Engineer: The target is a DUF192 domain-containing protein from a Planctomycetales bacterium.

Target sequence: MNFGSQLLDADSGEIIVANLEVADTFWKRFRGLQFHRPLAPNEGLLLAPCRSIHTHWMWFPIDVVMLDREGHIIAFHREIVPWKTLRGPHGTHAIVEVASQSPIDWTINRRLVSVPVPCAS

Starting nanobody, numbered sequentially along the chain: EVQLQASGGGLVQPGGSLRLSCAASGITFSSYPVSWYRQAPGKQREVVATIITTGVTRYQDSVEGRFTISRDMAKNTVYLQMNSLKPEDTAVYFCNAQGPLDPRDQYWGQGTQVTVSS

This is the structural model for those sequences.
């Protein structure tokens, strides 16, 4: 994965996922986490536009967060095992995949935003 | 058609200041996170400052305390105030507007050259 972004709470600026890849091409969205090593606790994948995911050919479970077009959490699912299909409710625009058993507080209507990582000097 | 126009670059001595502007048409900055990037010759483009839709700002460590990103919604313009400029800040500066979660909803301005040299 290529971690060029972070996922923030849009209102507070709190870092929610410190190492975020944004799947900005069809092939990145299609590949997802297939054959990937397990995600570390601070790693994630943002799929946009996306309403559905498959966990086929994955080797580990994940937690999944579903966001509307403005970045509000409208659904979340913990411990999704491989070989499942998951479709977001109406209005789902983006899906974030993170390590299973994430300690993150997924609150419905919490607003998230992806931002580029500022490089350290 | 969406257009971003970056301007305000120039030649300045170390310790000087510049204010960059990024004016937009075709989109409203109230709906888009905006970042300033820079690219020095032979280096990869890097983000130096971001302002998100709620007004929260973020900075690269090397510019924090010296640069300030701000916006004027009435003029649909984002600014980068650059103070205490150093030779290391020499680069072409670009503004970028990207949908909060949609990388395909992304626009770039043309670059404006900033040169810090005695």
């Amino acid at each position: 994965m290529n971690f060029g972004s972070q996922l923030l709470d849009a209102d507070s600026g709190e870092i929610i996922v410190a190492n975020l890849e944004v799947a900005d091409t069809f092939w990145k969205r299609f590949r997802g986490l297939q054959f990937h090593r397990p995600l570390a606790p601070n790693e994630g994948l943002l799929l946009a536009p996306c309403r559905s995911i498959h966990t086929h050919w994955m080797w580990f479970p994940i937690d999944v967060v579903m966001l509307d077009r403005e970045g509000h959490i409208i659904a979340f699912h913990r411990e999704i095992v491989p070989w499942k299909t998951l479709r977001g409710p109406h209005g789902t625009h983006a899906i974030v995949e993170v390590a299973s058993q994430s300690p993150i507080d997924w609150t419905i209507n919490r607003r998230l935003v992806s931002v580029p990582v500022p490089c350290a000097s | 058609e969406v257009q971003l126009q970056a301007s305000g670059g120039g030649l300045v001595q170390p310790g000087g200041s510049l204010r960059l502007s990024c004016a937009a048409s075709g989109i409203t900055f109230s709906s888009y996170p905006v970042s300033w990037y820079r690219q020095a010759p032979g280096k990869q483009r890097e983000v130096v400052a971001t302002i998100i839709t709620t007004g929260v700002t973020r900075y690269q460590d090397s510019v924090e305390g010296r640069f300030t990103i701000s916006r004027d919604m009435a003029k649909n313009t984002v600014y980068l105030q650059m103070n205490s400029l150093k030779p290391e800040d020499t680069a072409v500066y670009f503004c970028n507007a990207q949908g909060p979660l949609d990388p395909r909803d992304q626009y770039w301005g043309q670059g404006t050259q900033v040169t810090v040299s005695s």

Analyst: All structures and binding effects here are predictions, and none has been measured.

Engineer: What do Leu101Tyr and Arg104Ser do in the binder's CDR3?

Analyst: The mutant is a poorer predicted binder, so the starting design remains the current lead. Leu101 sits in a hydrophobic patch formed by target Leu46, Leu67, Gly71, Ala94 and Val113. Tyrosine keeps most of this and hydrogen-bonds to the backbone of target Leu112 and Val113, but binder Pro100 loses its backbone-to-backbone hydrogen bond with target Ser114. Ser104 removes a positive charge near target Arg29 and makes no lasting contact. The bulky ring may displace the loop, though either mutation could be responsible.

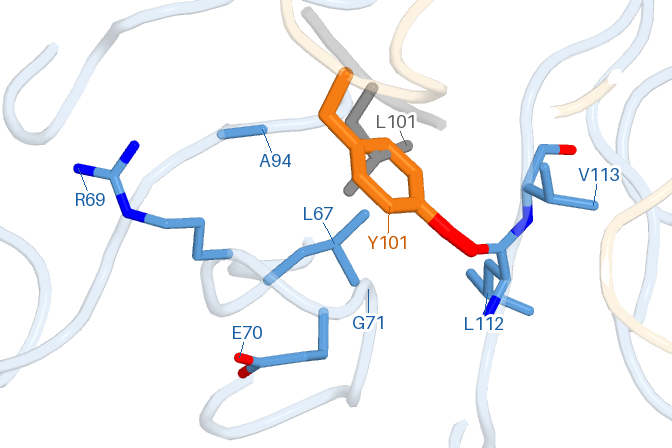
Leu101Tyr is shown with the old side chain gray, the new one orange and target residues blue, including Leu67, Ala94, Leu112 and Val113. Each close-up shows one of several predicted models, with close polar atoms joined by dashes; some don't hold up in repeat predictions, and the text doesn't count them.

Engineer: How about Thr54Ile in CDR2 with Pro100Thr in CDR3?

Analyst: Predicted binding is about the same, and neither is kept. Isoleucine lacks a hydroxyl and loses Thr54's hydrogen bond to the backbone of target Ala10. Position 100 leaves target Val113 and Ser114 for Arg69. Meanwhile, binder Pro33 and Ile52 gain contact with target Val115, which may offset the losses.

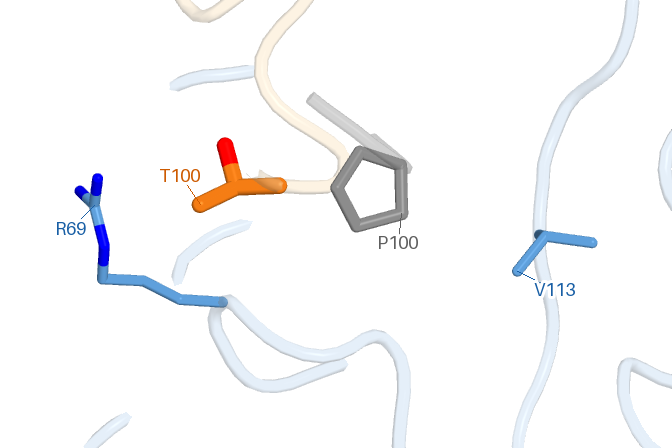
Pro100Thr is shown with target Arg69 and Val113.

Engineer: And Pro33Leu alone, in CDR1?

Analyst: It is predicted to improve binding and becomes the current lead. Proline only grazes target Val113, whereas leucine reaches both Val113 and Val115. Covering these hydrophobic strand residues probably outweighs the loss of a hydrogen bond from binder Pro100 to target Ser114.

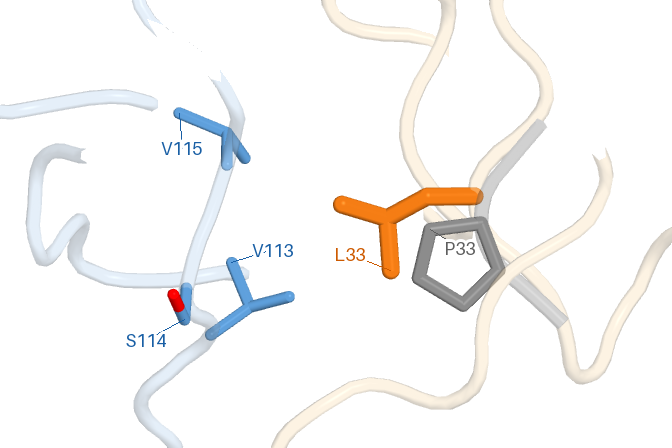
Pro33Leu is shown beside target Val113, Ser114 and Val115.

Engineer: What happens with Leu101Asp and Pro103Asp in CDR3?

Analyst: Predicted affinity is lower, so both are dropped. Position 101 gives up target Leu67, Gly71 and Ala94, and position 103 gives up Val22 and Asp24. Neighbouring hydrogen bonds to target Ser114 and His93 also disappear. Carboxylates are costly to bury and repel other acids, which plausibly makes them a poor match for these surfaces.

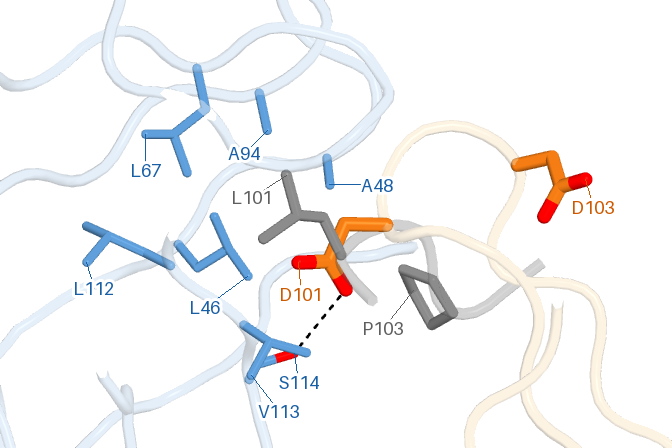
Leu101Asp and Pro103Asp are shown with target residues including Leu46, Ala48, Leu67 and Ala94.

Engineer: What about Gln98Glu and Leu101Val in the same loop?

Analyst: This is a better predicted binder, and both join Leu33 in the current lead. Gln98 only brushes target Ser114, and glutamate has no stable partner. Valine keeps target Ala94 while trading Leu67 and Gly71 for Arg69. A compact hydrophobic residue may seat the loop better, but the contacts do not clearly explain the gain or assign it to either mutation.

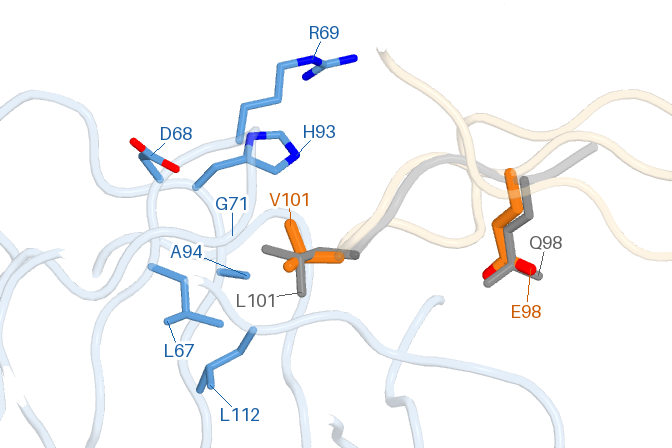
Leu101Val and Gln98Glu are shown with target residues including Leu67, Arg69, Gly71 and Ala94.

Engineer: How do Thr54Ser and Arg58Glu fare in CDR2?

Analyst: Predicted binding is far weaker, and the current lead stands. Serine preserves the hydrogen bond to target Ala10's backbone, though it no longer packs against that residue. Glutamate loses Arg58's hydrogen bond to target Gln6 and its contact with Leu8, and binder framework residue Val47 leaves target Pro116. The shorter, oppositely charged side chain at 58 is a plausible cause, but it is not isolated.

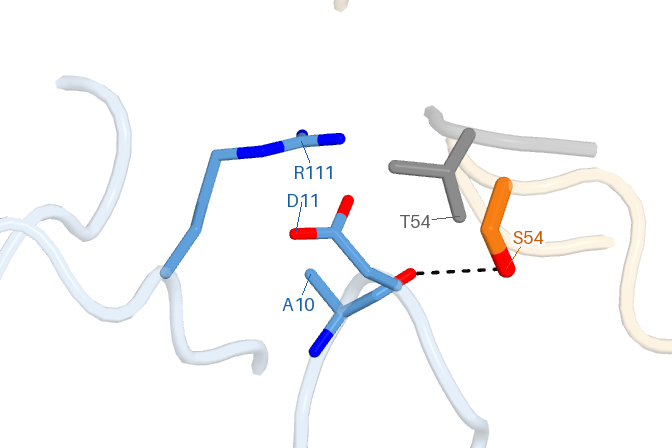
Thr54Ser is shown with target Ala10, Asp11 and Arg111.

Engineer: And Arg58Lys in CDR2 with Arg104Lys in CDR3?

Analyst: The pair is predicted to impair binding and is discarded. Lys58 retains the charge but only skims target Gln6 and Leu8, perhaps because it lacks arginine's broad hydrogen-bonding head. Lys104 loses contact with target Pro49 while still placing a positive charge near Arg29.

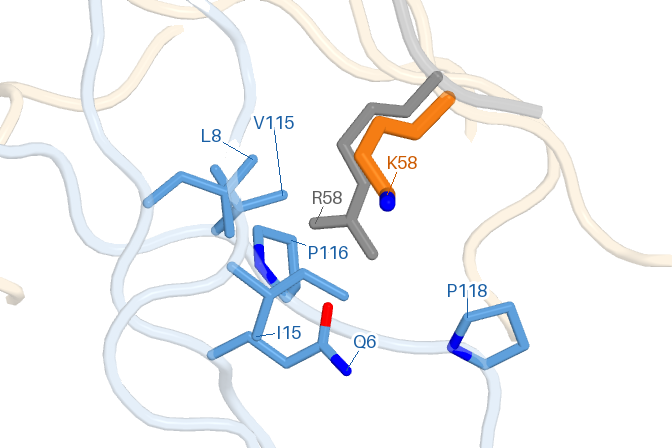
Arg58Lys is shown with target residues including Gln6, Leu8 and Ile15.

Engineer: What comes of Leu33Phe in CDR1 with Thr54Ile in CDR2?

Analyst: The mutant is a far poorer predicted binder and is set aside. In the current lead, Leu33 now lies only lightly against target Val113, Ser114 and Pro116, while Thr54 hydrogen-bonds to target Ala10. The mutant cannot be placed reliably on the target, so there are no new contacts to explain the drop.

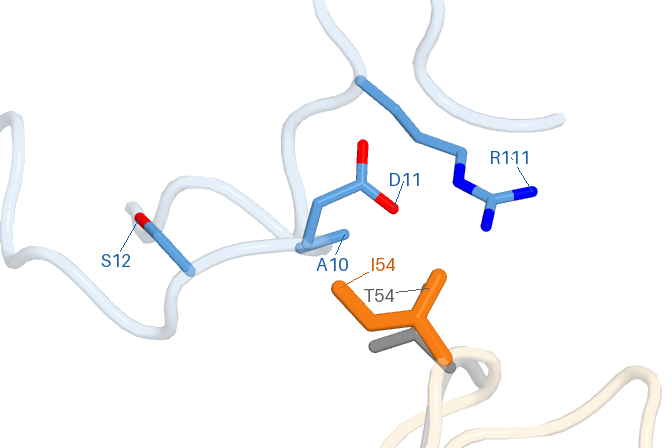
Thr54Ile is shown with the mutant laid onto the earlier design's pose, near target Ala10, Asp11, Ser12 and Arg111.

Engineer: How about Ile52Val in CDR2 and Asp105Phe in CDR3?

Analyst: Predicted affinity is essentially unchanged, so neither is adopted. Position 52 moves from target Ala10 to Val113. Phenylalanine forfeits Asp105's salt bridge with target Arg69 and finds no replacement. New contacts, from binder Leu33 to target Val115 and binder Val101 to target Gly71, may compensate.

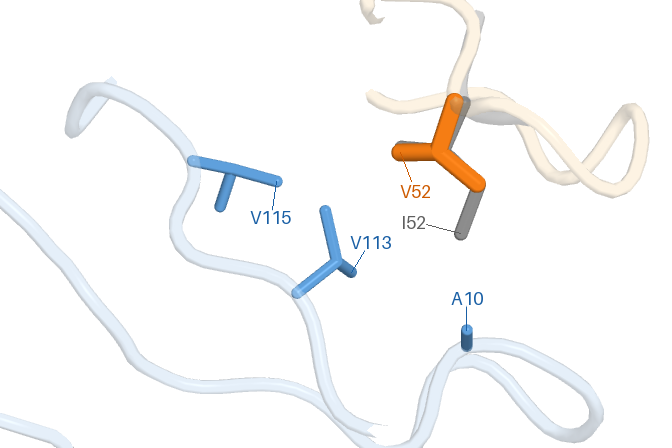
Ile52Val is shown with target Ala10, Val113 and Val115.

Engineer: What does Thr54Ile do by itself?

Analyst: Predicted binding is much weaker, so threonine stays. The hydrogen bond to target Ala10's backbone goes, along with packing against Ala10 and Asp11. Binder Ile52 also leaves Ala10, and binder Val47 leaves target Pro116 and Pro118. The small hydroxyl-bearing residue appears to anchor this side of the interface. That seems to depend on context, since the starting design tolerates the same mutation alongside Pro100Thr.

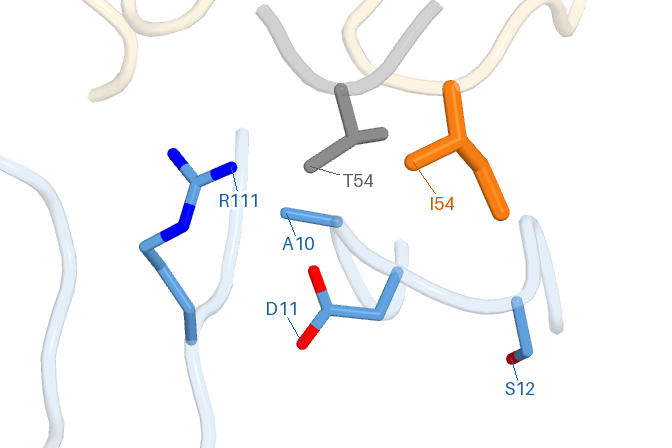
Thr54Ile is shown beside target Ala10, Asp11, Ser12 and Arg111.

Engineer: And Asp102Tyr with Arg104Tyr, both in CDR3?

Analyst: Predicted affinity is lower, and neither carries forward. Tyr102 still touches target His93 but loses aspartate's hydrogen bond to it, and exchanges Ala48 for Pro49. Tyr104 keeps target Pro49 and removes the like charge near Arg29. That relief should help, so the lost hydrogen bond is the likelier cost.

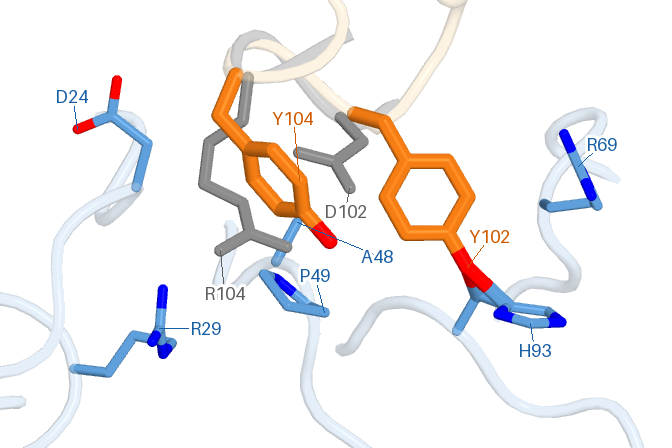
Asp102Tyr and Arg104Tyr are shown with target residues including Arg29, Ala48, Pro49 and His93.

Engineer: What if Arg58Lys comes with Glu98Asn in CDR3?

Analyst: Predicted binding stays about level, and the current lead is retained. Neither residue at 98 holds a contact with the target. Lysine again loses the hydrogen bond to target Gln6 and the packing against Leu8. It can therefore be tolerated at 58, and the earlier double-lysine result cannot be pinned on that position alone.

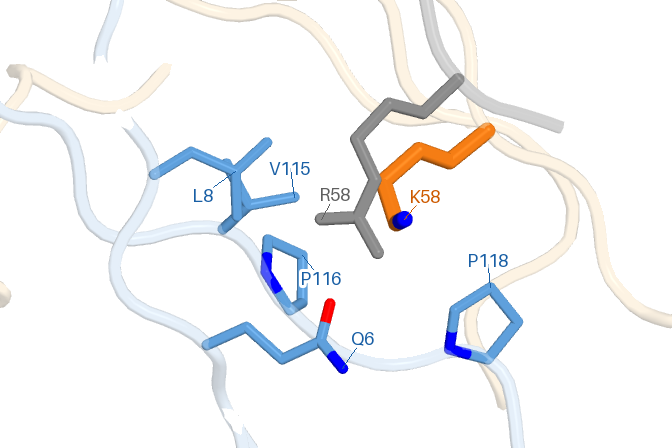
Arg58Lys is shown with target residues including Gln6, Leu8 and Val115.

Engineer: And Arg58Tyr on its own?

Analyst: It is predicted to impair binding severely, so arginine stays. Tyrosine loses target Gln6 and Leu8 and merely grazes Pro118. The binder shifts, with its Val47 leaving target Pro116 and Pro118 and its Ile52 leaving target Ala10. Taken with the lysine and glutamate mutants, this suggests that a long, flexible, positive side chain suits position 58.

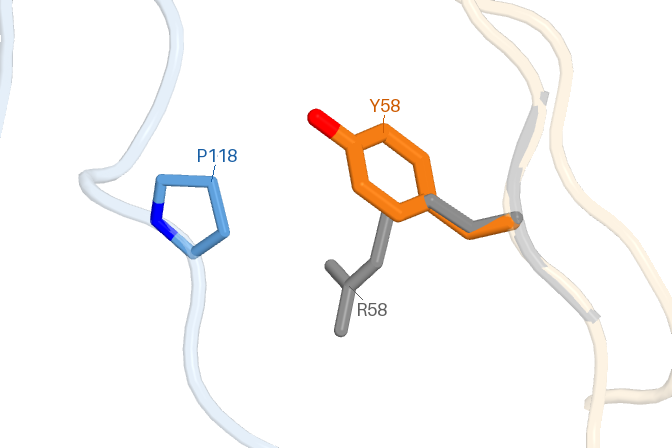
Arg58Tyr is shown near target Pro118, with the old binder laid onto the new pose.

Engineer: What do Ile52Tyr in CDR2 and Asp105Glu in CDR3 give?

Analyst: Predicted affinity is far lower, and both are rejected. In the current lead, Ile52 rests against target Ala10 and Asp105 pairs with target Arg69. No dependable bound arrangement emerges for the mutant. Glutamate conserves the charge while tyrosine adds considerable bulk, so crowding at 52 is a reasonable guess, but only that.

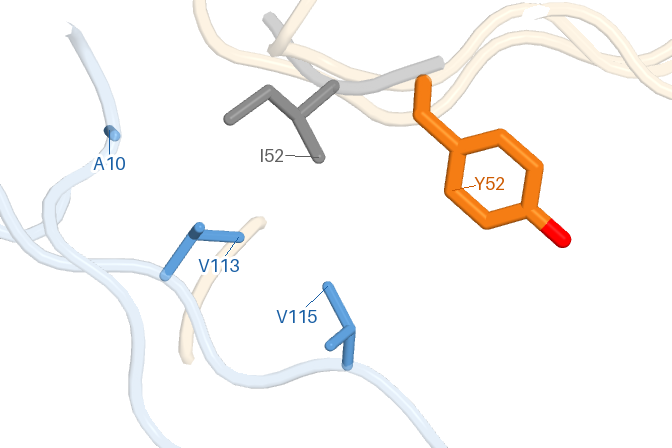
Ile52Tyr is shown with target Ala10, Val113 and Val115.

Engineer: How about Val56Ile in CDR2 with Arg104Phe in CDR3?

Analyst: Predicted binding is stronger, and this mutant becomes the current lead. Val56 hardly reaches the target loop around Ala10, whereas the larger isoleucine meets its Ser12. Phe104 replaces a positive charge near target Arg29 with a neutral ring lying against Asp24, Thr25, Arg29, Ala48 and Pro49. Binder Val101 also regains target Leu67 and Gly71. Closer packing and reduced repulsion may both contribute.

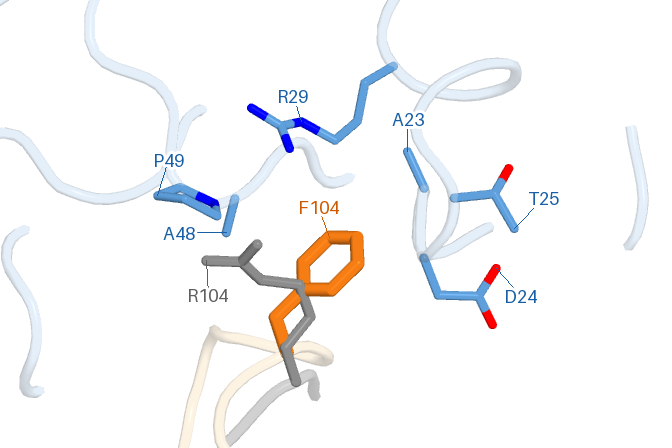
Arg104Phe is shown with target residues including Asp24, Thr25, Arg29, Ala48 and Pro49.

Engineer: What about Leu33Gln in CDR1 and Thr50Ile in CDR2?

Analyst: The mutant is a comparable predicted binder and is not taken forward. Glutamine replaces leucine's light contacts with a hydrogen bond to the backbone of target Ser114, while position 50 moves from target Val115 to Pro116. The new bond may only repay the cost of taking a polar group out of water.

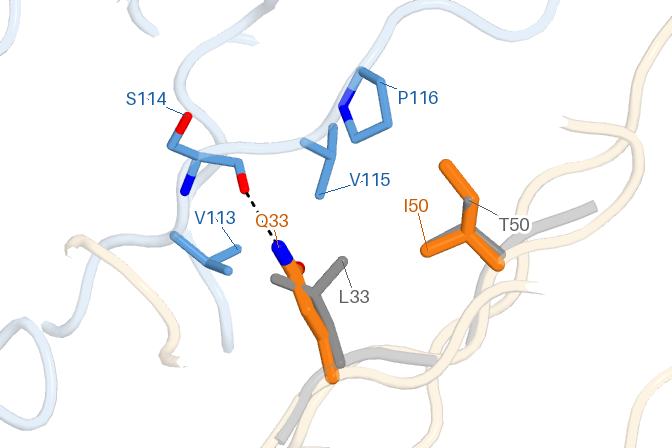
Leu33Gln and Thr50Ile are shown along target Val113, Ser114, Val115 and Pro116.

Engineer: What does Asp102Trp do alone in CDR3?

Analyst: It makes a poorer predicted binder, so aspartate remains. Tryptophan lies against target His93 but loses the hydrogen bond to it and the contact with Ala48. Binder Thr50 and Ile52 also slip off target Val115 and Val113, respectively. As with tyrosine, a large ring seems a poor substitute for a small hydrogen-bonding group here.

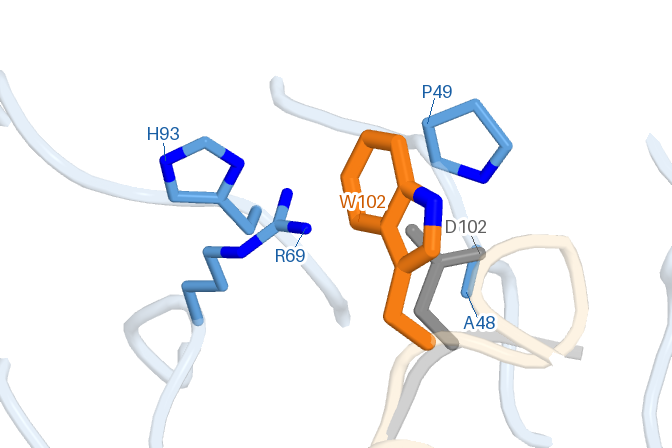
Asp102Trp is shown with target Ala48, Pro49, Arg69 and His93.

Engineer: And Phe104Ala in that loop?

Analyst: Predicted affinity is much the same, and the current lead keeps phenylalanine. Alanine retains only target Asp24 from the ring's broad footprint, so that packing appears dispensable. The earlier gain may owe more to removing arginine, to Val56Ile, or to both.

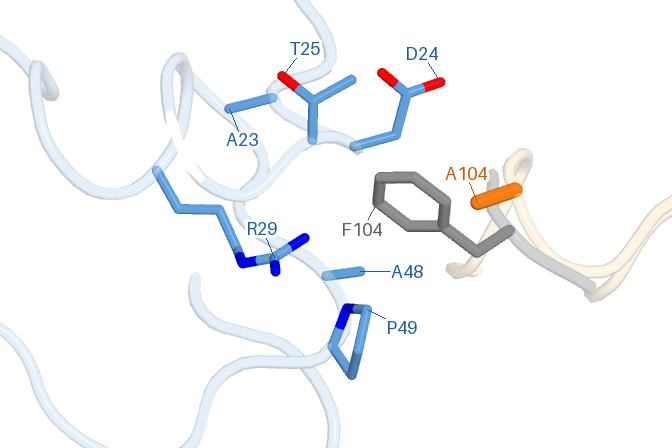
Phe104Ala is shown with target residues including Asp24, Thr25, Arg29 and Pro49.

Engineer: Which design comes out best overall?

Analyst: The one carrying Pro33Leu, Val56Ile, Gln98Glu, Leu101Val and Arg104Phe. Its predicted binding is far stronger than the starting nanobody's, with moderate confidence in the modelled interface.

Final sequence: EVQLQASGGGLVQPGGSLRLSCAASGITFSSYLVSWYRQAPGKQREVVATIITTGITRYQDSVEGRFTISRDMAKNTVYLQMNSLKPEDTAVYFCNAEGPVDPFDQYWGQGTQVTVSS

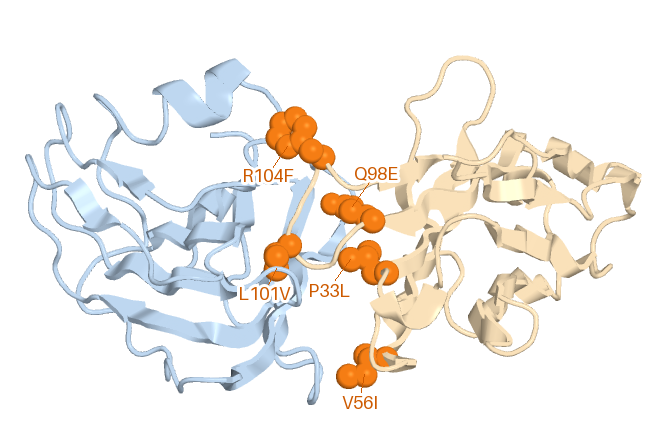
The whole final complex is shown with the target pale blue, the binder pale orange and the side chains that differ from the start as orange spheres.

Engineer: So what does this target want from a binder?

Analyst: In CDR2, the predictions favor threonine at 54, hydrogen-bonded to target Ala10's backbone, and a long positive residue at 58, preferably arginine reaching target Gln6 and Leu8. Aliphatic side chains suit 52 and 56. Leucine is preferred to proline at 33, although glutamine is tolerated alongside Thr50Ile. The binder's framework Tyr37 and Val47 cover target Pro116.

In CDR3, they favor a compact hydrophobic residue at 101 against target Leu67, Gly71 and Ala94, and aspartate at 102 bonded to target His93. On either side, binder Pro100 pairs with target Ser114's backbone and binder Pro103 meets target Val22 and Asp24. Position 104, near target Arg29, does about equally well with neutral phenylalanine or alanine.

The clearest things to avoid are isoleucine at 54, tyrosine at 58 and tryptophan at 102, each predicted to weaken binding by itself. Aromatic rings at 33, 52 or 101 and acids at 58, 101 or 103 also look unfavorable, though that evidence comes only from paired mutations.